# Fitting a nanobody to the sulfurtransferase TusA

How do you cover a greasy surface with charges scattered across it? That is the problem posed by our site on the sulfurtransferase TusA from Marinomonas. Its helical face offers leucines and methionine, which favor nonpolar company, right beside lysines, whose charged tips need water or a polar partner. Nearby runs a strand with backbone groups available for hydrogen bonding.

Here is the target: MLNVQQYDVILDAKEDRCPMPLLKLKLALAKMAVGETICVYATDEGSLKDIPHFLALVGLPLVEQGEQDSIFHFVIRKQES

And here is our starting nanobody: QVQLQESGGGLVMTGGSLRLSCAVSGRTDALDFQAWFRQAPGKEREFVSGMFWEDGLMYSADSVKDRFTISRDKTKNTVYLQMNSLKPEDTAVYYCAAIVVFNKRRRVVFIVTIYWGQGTQVTVSS

Structure prediction before any mutation:
């Protein structure tokens, strides 16, 4: 079965330690078009604070956040600032 | 391919200063983020300081943010790390890294590639 694409961009940061998941998210957002969505996967617990904190500072809503099997995910939609 | 060559490491006393250099060559037209990492004996490699190549925005780890300053010379494709007020816990091999985000024509997955230098030893004596 072909996968149904749920996100425009997937950022796999599961092997990264803080602050690399956040830095990679910032880099990806810079290359995304307005309206696109990104899902970040991370395992470093520092991301639970760093990513939501960054998003609040720049005024980007966290569309979704969750955890499964010790893997965190964060969904963000790029918006005009 | 991106190639990185660090220099400027050495032995310094506590409270001293060093300036590291990282010359970048090869495919430099796709650089997105230049960074310094370090690895002390028995520890994992950790982020020290980095700079977005496009706009020059800087980030540093909390442990060094008041003491280390990253800078660049675009005409020489060189990144610097000015390290002041050095402490014994700063002893490590310091690696220059170039982080490139590739957005292939498939928009599902960004490919993030990290190119590493060979490292330069910094030793801070008590």
């Amino acid at each position: 079965m072909l996968n149904v694409q749920q996100y425009d961009v997937i950022l796999d940061a599961k092997e990264d330690r803080c602050p690399m998941p956040l830095l990679k998210l910032k880099l990806a957002l810079a290359k995304m078009a307005v309206g696109e969505t990104i899902c970040v996967y991370a395992t470093d617990e520092g991301s639970l604070k760093d990513i939501p904190h960054f998003l609040a500072l720049v005024g980007l809503p966290l569309v979704e956040q969750g955890e499964q099997d010790s893997i965190f995910h964060f969904v963000i939609r790029k918006q005009e600032s | 391919q991106v190639q990185l060559q660090e220099s400027g490491g050495g032995l310094v006393m506590t409270g001293g200063s060093l300036r590291l250099s990282c010359a970048v060559s090869g495919r430099t037209d796709a650089l997105d983020f230049q960074a310094w990492f370090r690895q002390a004996p028995g520890k994992e490699r950790e982020f020290v300081s980095g700079m977005f190549w496009e706009d020059g925005l800087m980030y540093s780890a909390d442990s060094v943010k008041d003491r280390f300053t990253i800078s660049r010379d675009k005409t020489k494709n060189t990144v610097y790390l000015q390290m002041n007020s050095l402490k014994p816990e700063d002893t490590a091999v310091y690696y220059c890294a170039a982080i490139v985000v590739f957005n292939k024509r498939r928009r599902v997955v960004f490919i993030v590639t990290i190119y590493w230098g060979q490292g330069t030893q910094v030793t801070v004596s008590s």

Numbering runs sequentially along each chain, with no antibody scheme. Every structure and every effect of an edit is inferred from computer prediction, not measured.

At the outset, the binder's framework, CDR1 and CDR2 cover the target's helical face from Pro19 to Lys31, while CDR3 spans the helix and the strand at Val9 and Ile10. We compare each candidate with the best design so far, the parent sequence.

## F52L

We begin in CDR2 with F52L, which ranks worse. The parent's Phe52 lies against target Lys26 and Leu27; with leucine, no reliable pose emerges. A broad ring may cover those side chains better than a small branched group.

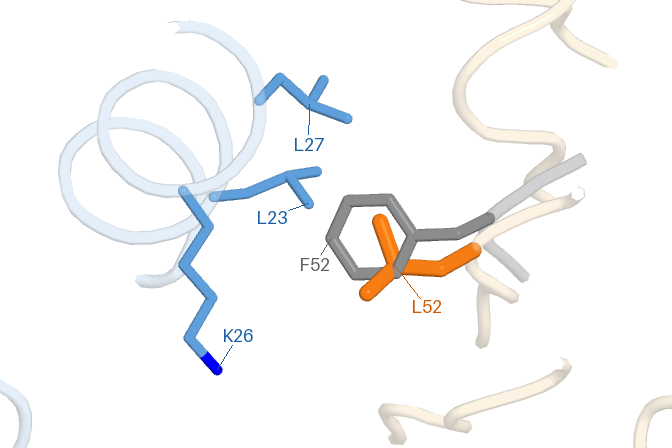
F52L beside target Leu23, Lys26 and Leu27, with the old side chain gray, the new one orange and target residues blue. In every panel, a dashed line is a polar contact in that particular model; the discussion ignores those that don't recur across predictions.

## F110W

In CDR3, F110W ranks about the same, and we keep the parent. Phe110 nestles among target Val9, Ala28 and Met32. Tryptophan retains these, reaches Lys31 and gains a backbone hydrogen bond with Ile10. There seems to be room for a larger ring, but no reward.

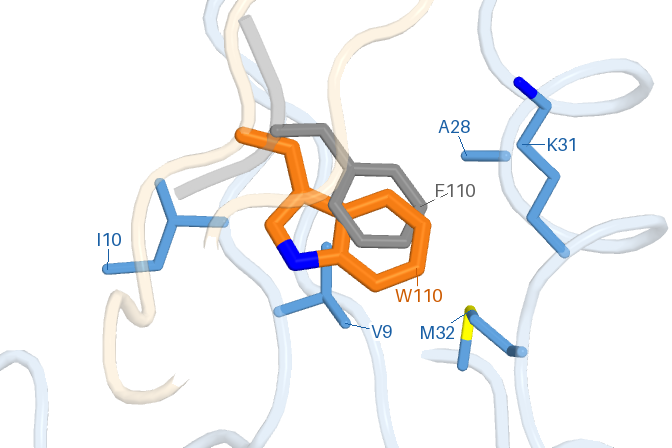
F110W with target Val9, Ile10, Ala28, Lys31 and Met32.

## V101Q, R107K, V108R and F110L

Together, the CDR3 edits V101Q, R107K, V108R and F110L have a neutral predicted effect. Gln101 keeps valine's contact with target Leu27 and adds hydrogen bonds to Ala28 and Lys31. Position 107 stays peripheral, and Arg108 picks up target Val4 and Asp8. Leu110 loses target Met32 but bonds to the Ile10 backbone. Gains and losses may cancel, and the parent stays.

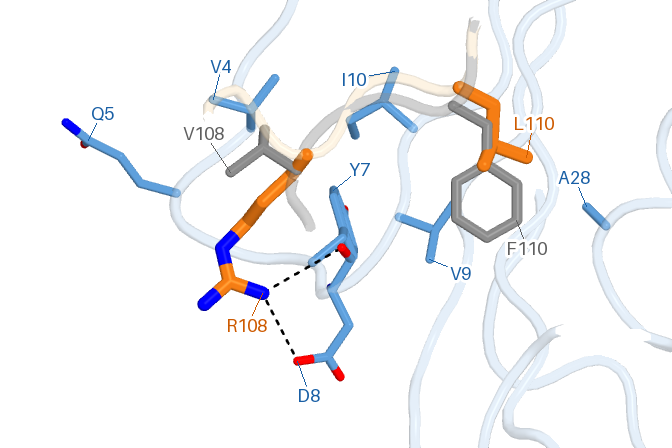
F110L and V108R near target Val4, Asp8, Val9, Ile10 and Ala28.

## V109I

V109I, also in CDR3, leaves the ranking level. Valine only grazes target Ile10, whereas isoleucine, one carbon larger, rests against it. That extra contact earns no place in the parent sequence.

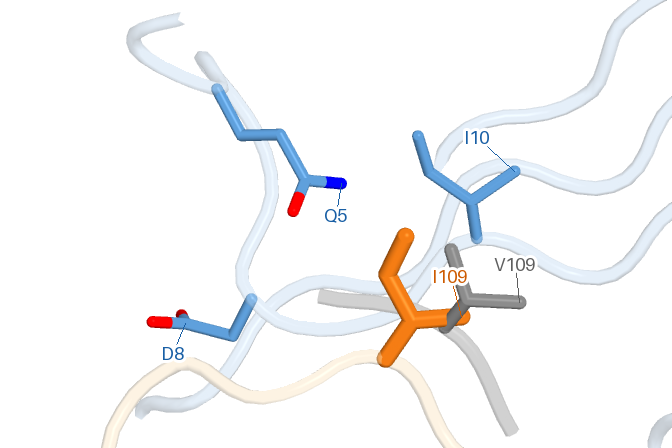
V109I with target Gln5, Asp8 and Ile10.

## V109L

The predicted effect of V109L is neutral too. Leucine trades the light touch on target Ile10 for equally faint ones on Gln5 and Asp8. This position appears undemanding, and valine remains.

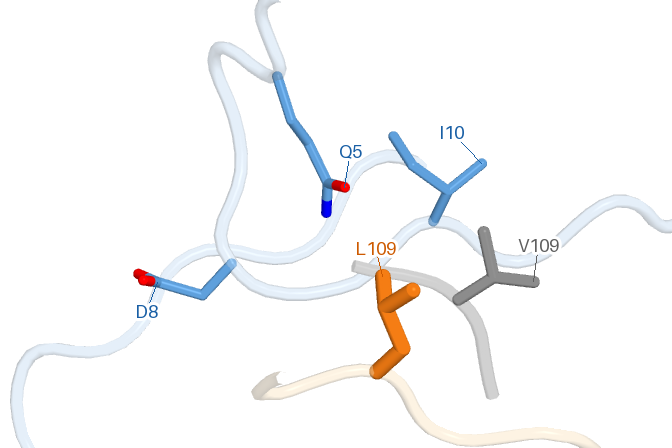
V109L beside target Gln5, Asp8 and Ile10.

## F33L, F52N, Y59Q and N103D

Combining F33L in CDR1, F52N and Y59Q in CDR2, and N103D in CDR3 gives a candidate that ranks worse. The three original rings cover target Leu23, Lys26 and Leu27, while Asn103 has no steady partner. The candidate cannot be placed with confidence. Putting amides against nonpolar surface could be costly, but we cannot single out one edit.

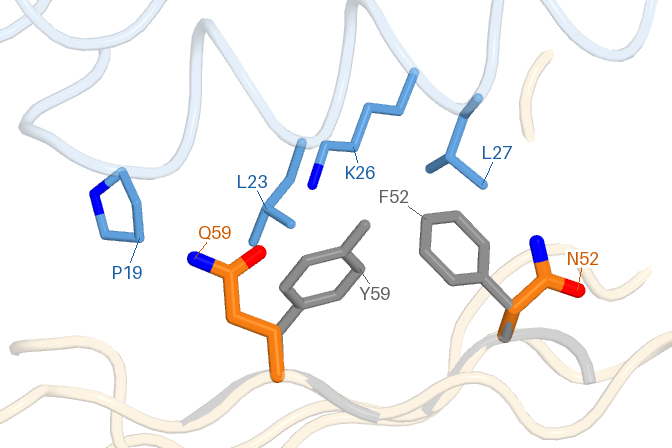
Y59Q and F52N overlaid on the parent's pose, with target Pro19, Leu23, Lys26 and Leu27.

## Y59G

For Y59G alone, the predicted effect is negative. Tyr59 rests on target Leu23, and with glycine the model finds no convincing arrangement. Removing the side chain may expose nonpolar surface or loosen CDR2 itself.

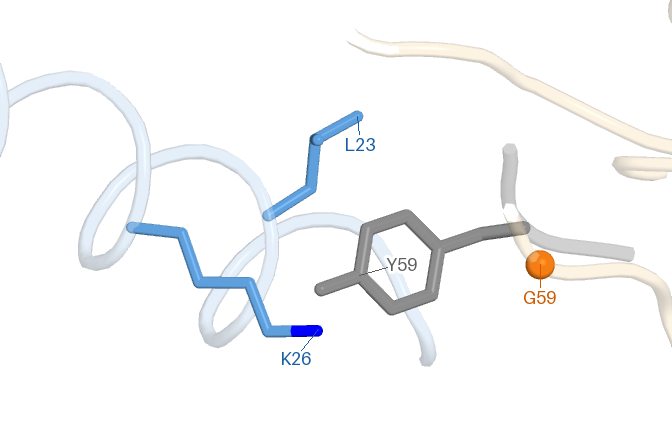
Y59G near target Leu23 and Lys26.

## Y59L

Y59L ranks about the same and is not adopted. Leucine loses tyrosine's contact with target Leu23, yet the pose survives, with binder Leu57 now meeting target Lys26. So that tyrosine contact is dispensable here, and glycine's problem may have been flexibility or a complete lack of bulk.

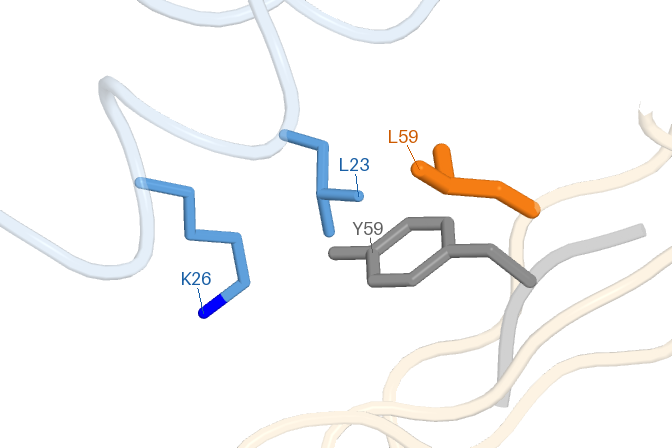
Y59L near target Leu23 and Lys26.

## F110Y

Back in CDR3, F110Y makes no real difference to the ranking. Tyrosine keeps target Val9 and Met32, gives up Ala28, and both touches Lys31 and hydrogen bonds to its backbone. All three rings seem acceptable, and phenylalanine stays.

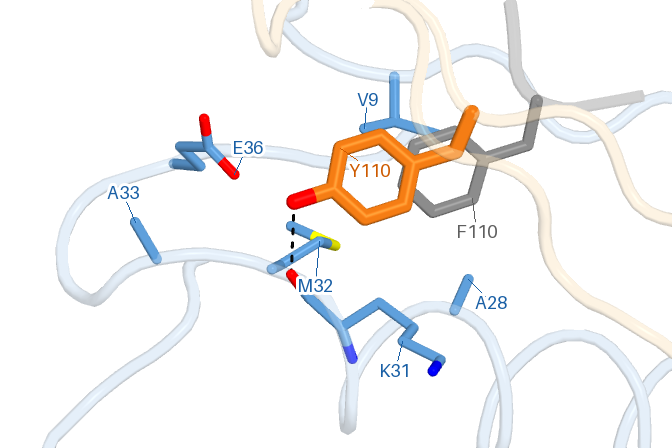
F110Y with target Val9, Ala28, Lys31 and Met32.

## F33L

On its own, F33L in CDR1 ranks far better and becomes the parent sequence. Leucine touches the same target residues as phenylalanine, Leu23 and Leu27. Around it, binder Asp32, Leu57 and Tyr59 gain contacts with target Leu27, Lys26 and Leu22, respectively.

Perhaps the smaller side chain lets the surfaces settle together, though two of those contacts also appeared in neutral candidates, so contacts alone do not explain the gain. Notice that F33L was part of an earlier combination that ranked worse: a group can hide a useful edit.

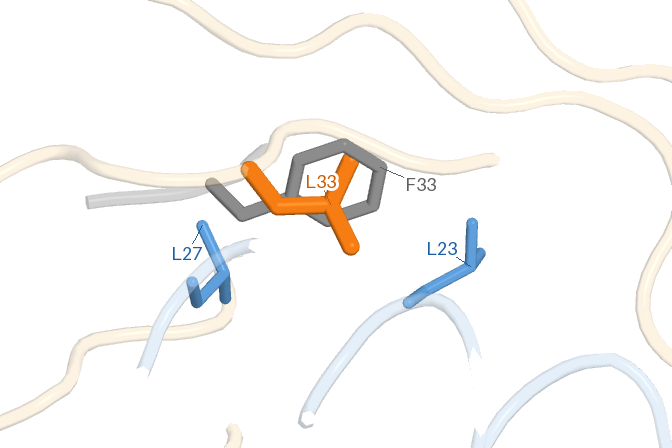
F33L against target Leu23 and Leu27.

## V101L

V101L in CDR3 ranks level with this new parent, so valine stays. Leucine adds target Ala28 to valine's contacts with Leu27 and Lys31. Elsewhere, binder Ile99 gains target Met20 while binder Val109 loses Ile10, which may amount to an even trade.

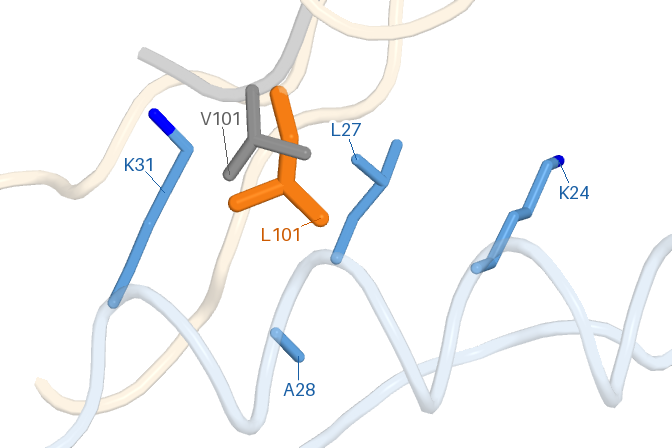
V101L with target Lys24, Leu27, Ala28 and Lys31.

## V101L, K104R, R106S and V108G

When V101L comes with K104R, R106S and V108G, all in CDR3, the predicted effect is positive, and we carry all four forward. Leu101 again adds target Ala28, and position 104 still has no steady partner. Ser106 gives up arginine's salt bridge to target Glu36, but binder Arg105 takes it over. Gly108 exchanges valine's packing on target Gln5 for a backbone hydrogen bond with Ile10, and binder Phe110 reaches target Ile38.

The loop may sit more comfortably along the strand. Since V101L alone was neutral, the other edits presumably matter, but we cannot say which.

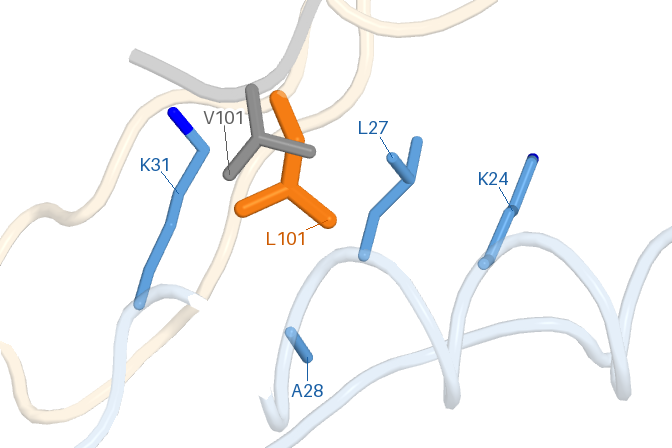
V101L, one of this candidate's edits, with target Lys24, Leu27, Ala28 and Lys31.

## L31V, Q34Y, F102K and V109R

L31V and Q34Y in CDR1, with F102K and V109R in CDR3, leave the ranking essentially unchanged. The first three positions make no lasting target contact before or after. Arg109 lies against target Ile10, which valine only brushed. These mostly peripheral changes are tolerated together, but not kept.

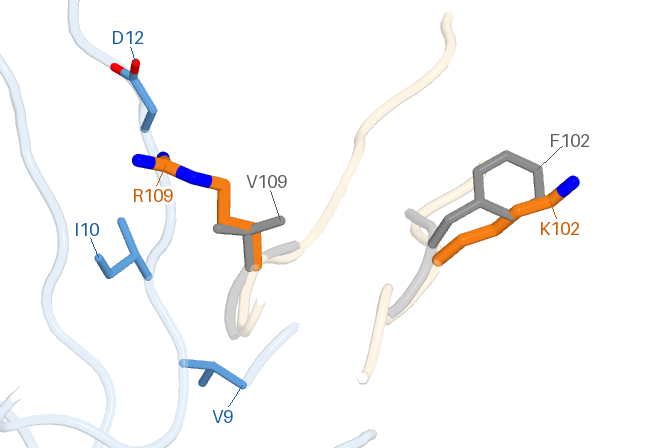
V109R and F102K with target Val9, Ile10 and Asp12.

## F52E

F52E in CDR2 ranks worse. In this parent, the ring covers target Leu23, Lys26 and Leu27. Glutamate keeps Leu27 and forms a salt bridge with Lys26, but binder Asp55 loses its own bridge to that lysine, and both positions 52 and 33 lose target Leu23. We seem to have swapped one ion pair for another while sacrificing packing. As with leucine, the ring's breadth may be what is missing.

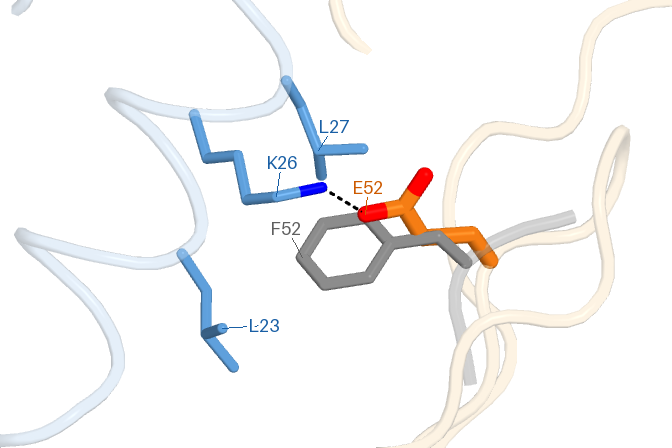
F52E with target Leu23, Lys26 and Leu27.

## N103L

With N103L in CDR3, the candidate ranks better and becomes our parent sequence. Asparagine only skims target Val9 and Lys31. Leucine settles onto Val9, and binder Leu101 extends its contacts to target Lys24. Nonpolar carbon plausibly suits that valine better than an amide that prefers water.

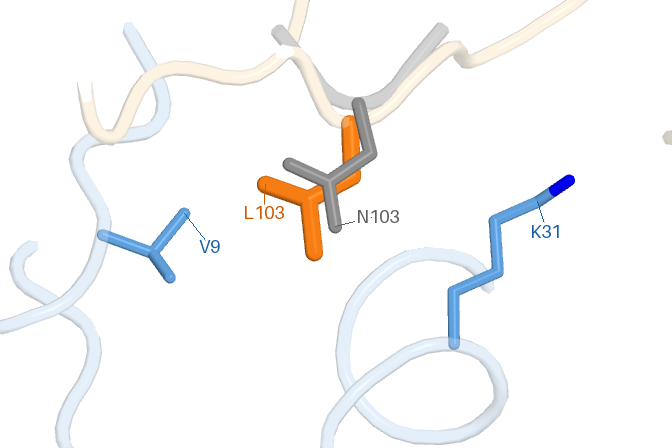
N103L beside target Val9 and Lys31.

## L57V

Shortening a CDR2 side chain with L57V has a neutral predicted effect. Both residues merely graze target Lys26, so there is apparently little to lose. We retain leucine.

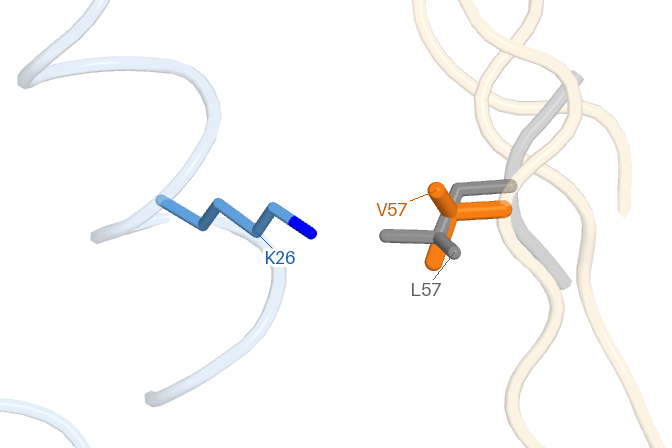
L57V near target Lys26.

## F110L

Taken alone, F110L in CDR3 ranks worse. By now, Phe110 contacts target Val9, Ala28, Lys31, Met32 and Ile38, and bonds to the Ile10 backbone. Leucine keeps Val9 and Ala28 and adds Leu11, but loses the rest, suggesting that it underfills the space between helix and strand. Its earlier appearance was neutral, but came with other edits and a parent whose ring reached fewer partners.

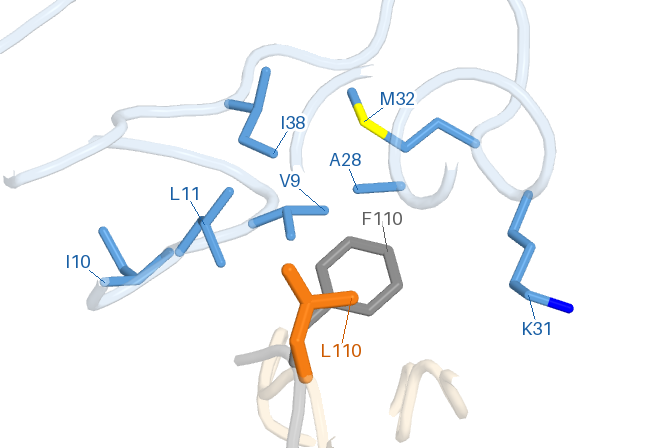
F110L among target Val9, Ile10, Leu11, Ala28, Lys31, Met32 and Ile38.

## L33R

L33R in CDR1 has a large negative predicted effect. Leucine sits on target Leu23, and with arginine no dependable pose is found. A long, positively charged side chain is probably hard to bury on a nonpolar patch flanked by lysines.

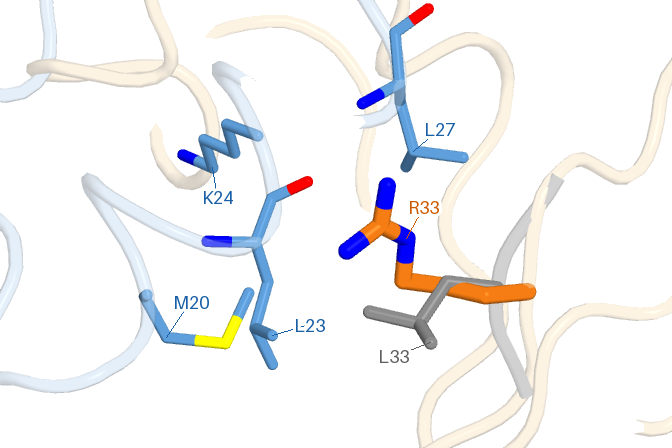
L33R overlaid on the parent's pose, with target Met20, Leu23, Lys24 and Leu27.

## L57F, Y59I, I99L and R105I

L57F and Y59I in CDR2, with I99L and R105I in CDR3, rank far worse. Yet several contacts grow: Phe57 packs against target Lys26 and Phe54, Ile59 adds target Leu22, and Leu99 closes on target Met20. Against that, Ile105 loses arginine's salt bridge with target Glu36, binder Phe47 loses target Met20, and binder Leu101 loses target Lys24 and its hydrogen bond to Lys31. The added packing may come at the expense of CDR3's anchoring, though no edit is isolated.

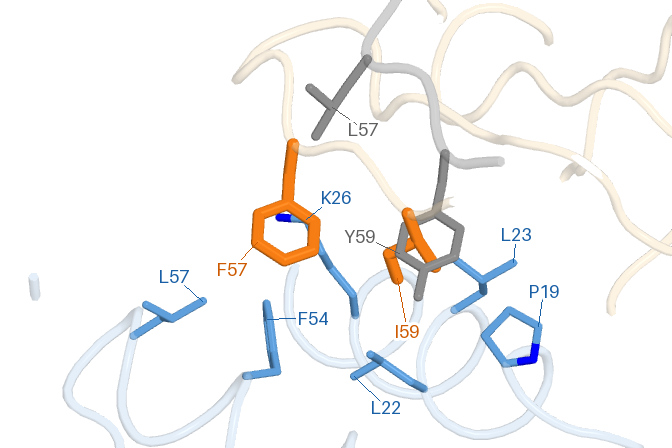
Y59I and L57F with target Pro19, Leu22, Leu23, Lys26, Phe54 and Leu57.

## What this target asks of a binder

The best design carries F33L, V101L, N103L, K104R, R106S and V108G. It ranks far better than the start, with a confidently predicted interface.

Its sequence is: QVQLQESGGGLVMTGGSLRLSCAVSGRTDALDLQAWFRQAPGKEREFVSGMFWEDGLMYSADSVKDRFTISRDKTKNTVYLQMNSLKPEDTAVYYCAAIVLFLRRSRGVFIVTIYWGQGTQVTVSS

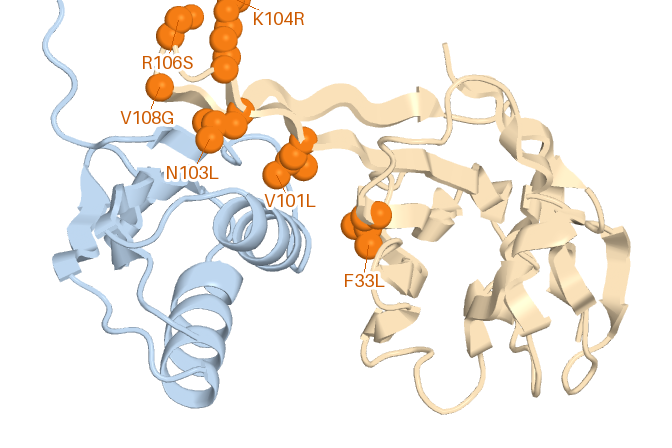
The final complex, with the target pale blue, the binder pale orange and side chains that differ from the start as orange spheres.

On the helical face, the predictions favor nonpolar side chains of well-matched size: leucine at binder position 33 against target Leu23, and phenylalanine at 52 across target Leu23, Lys26 and Leu27. Binder Phe37, Phe47 and Tyr59 extend that cover toward target Pro19 and Met20.

In CDR3, they favor an aromatic ring at 110 between helix and strand, and leucine at 103 on target Val9. Binder Leu101 and Val112 lie along the helix, while the backbone at 108 and 110 bonds with target Ile10. Salt bridges border this core, linking binder Asp32, Glu44 and Arg105 to target Lys31, Arg17 and Glu36, respectively, though none is tested alone.

The predictions argue against charge at binder positions 33 and 52, against shrinking the rings at 52 and 110, and against glycine at 59. Position 109 is forgiving. Above all, they favor a close fit on the nonpolar core, since extra contacts around its edge often bring no predicted benefit.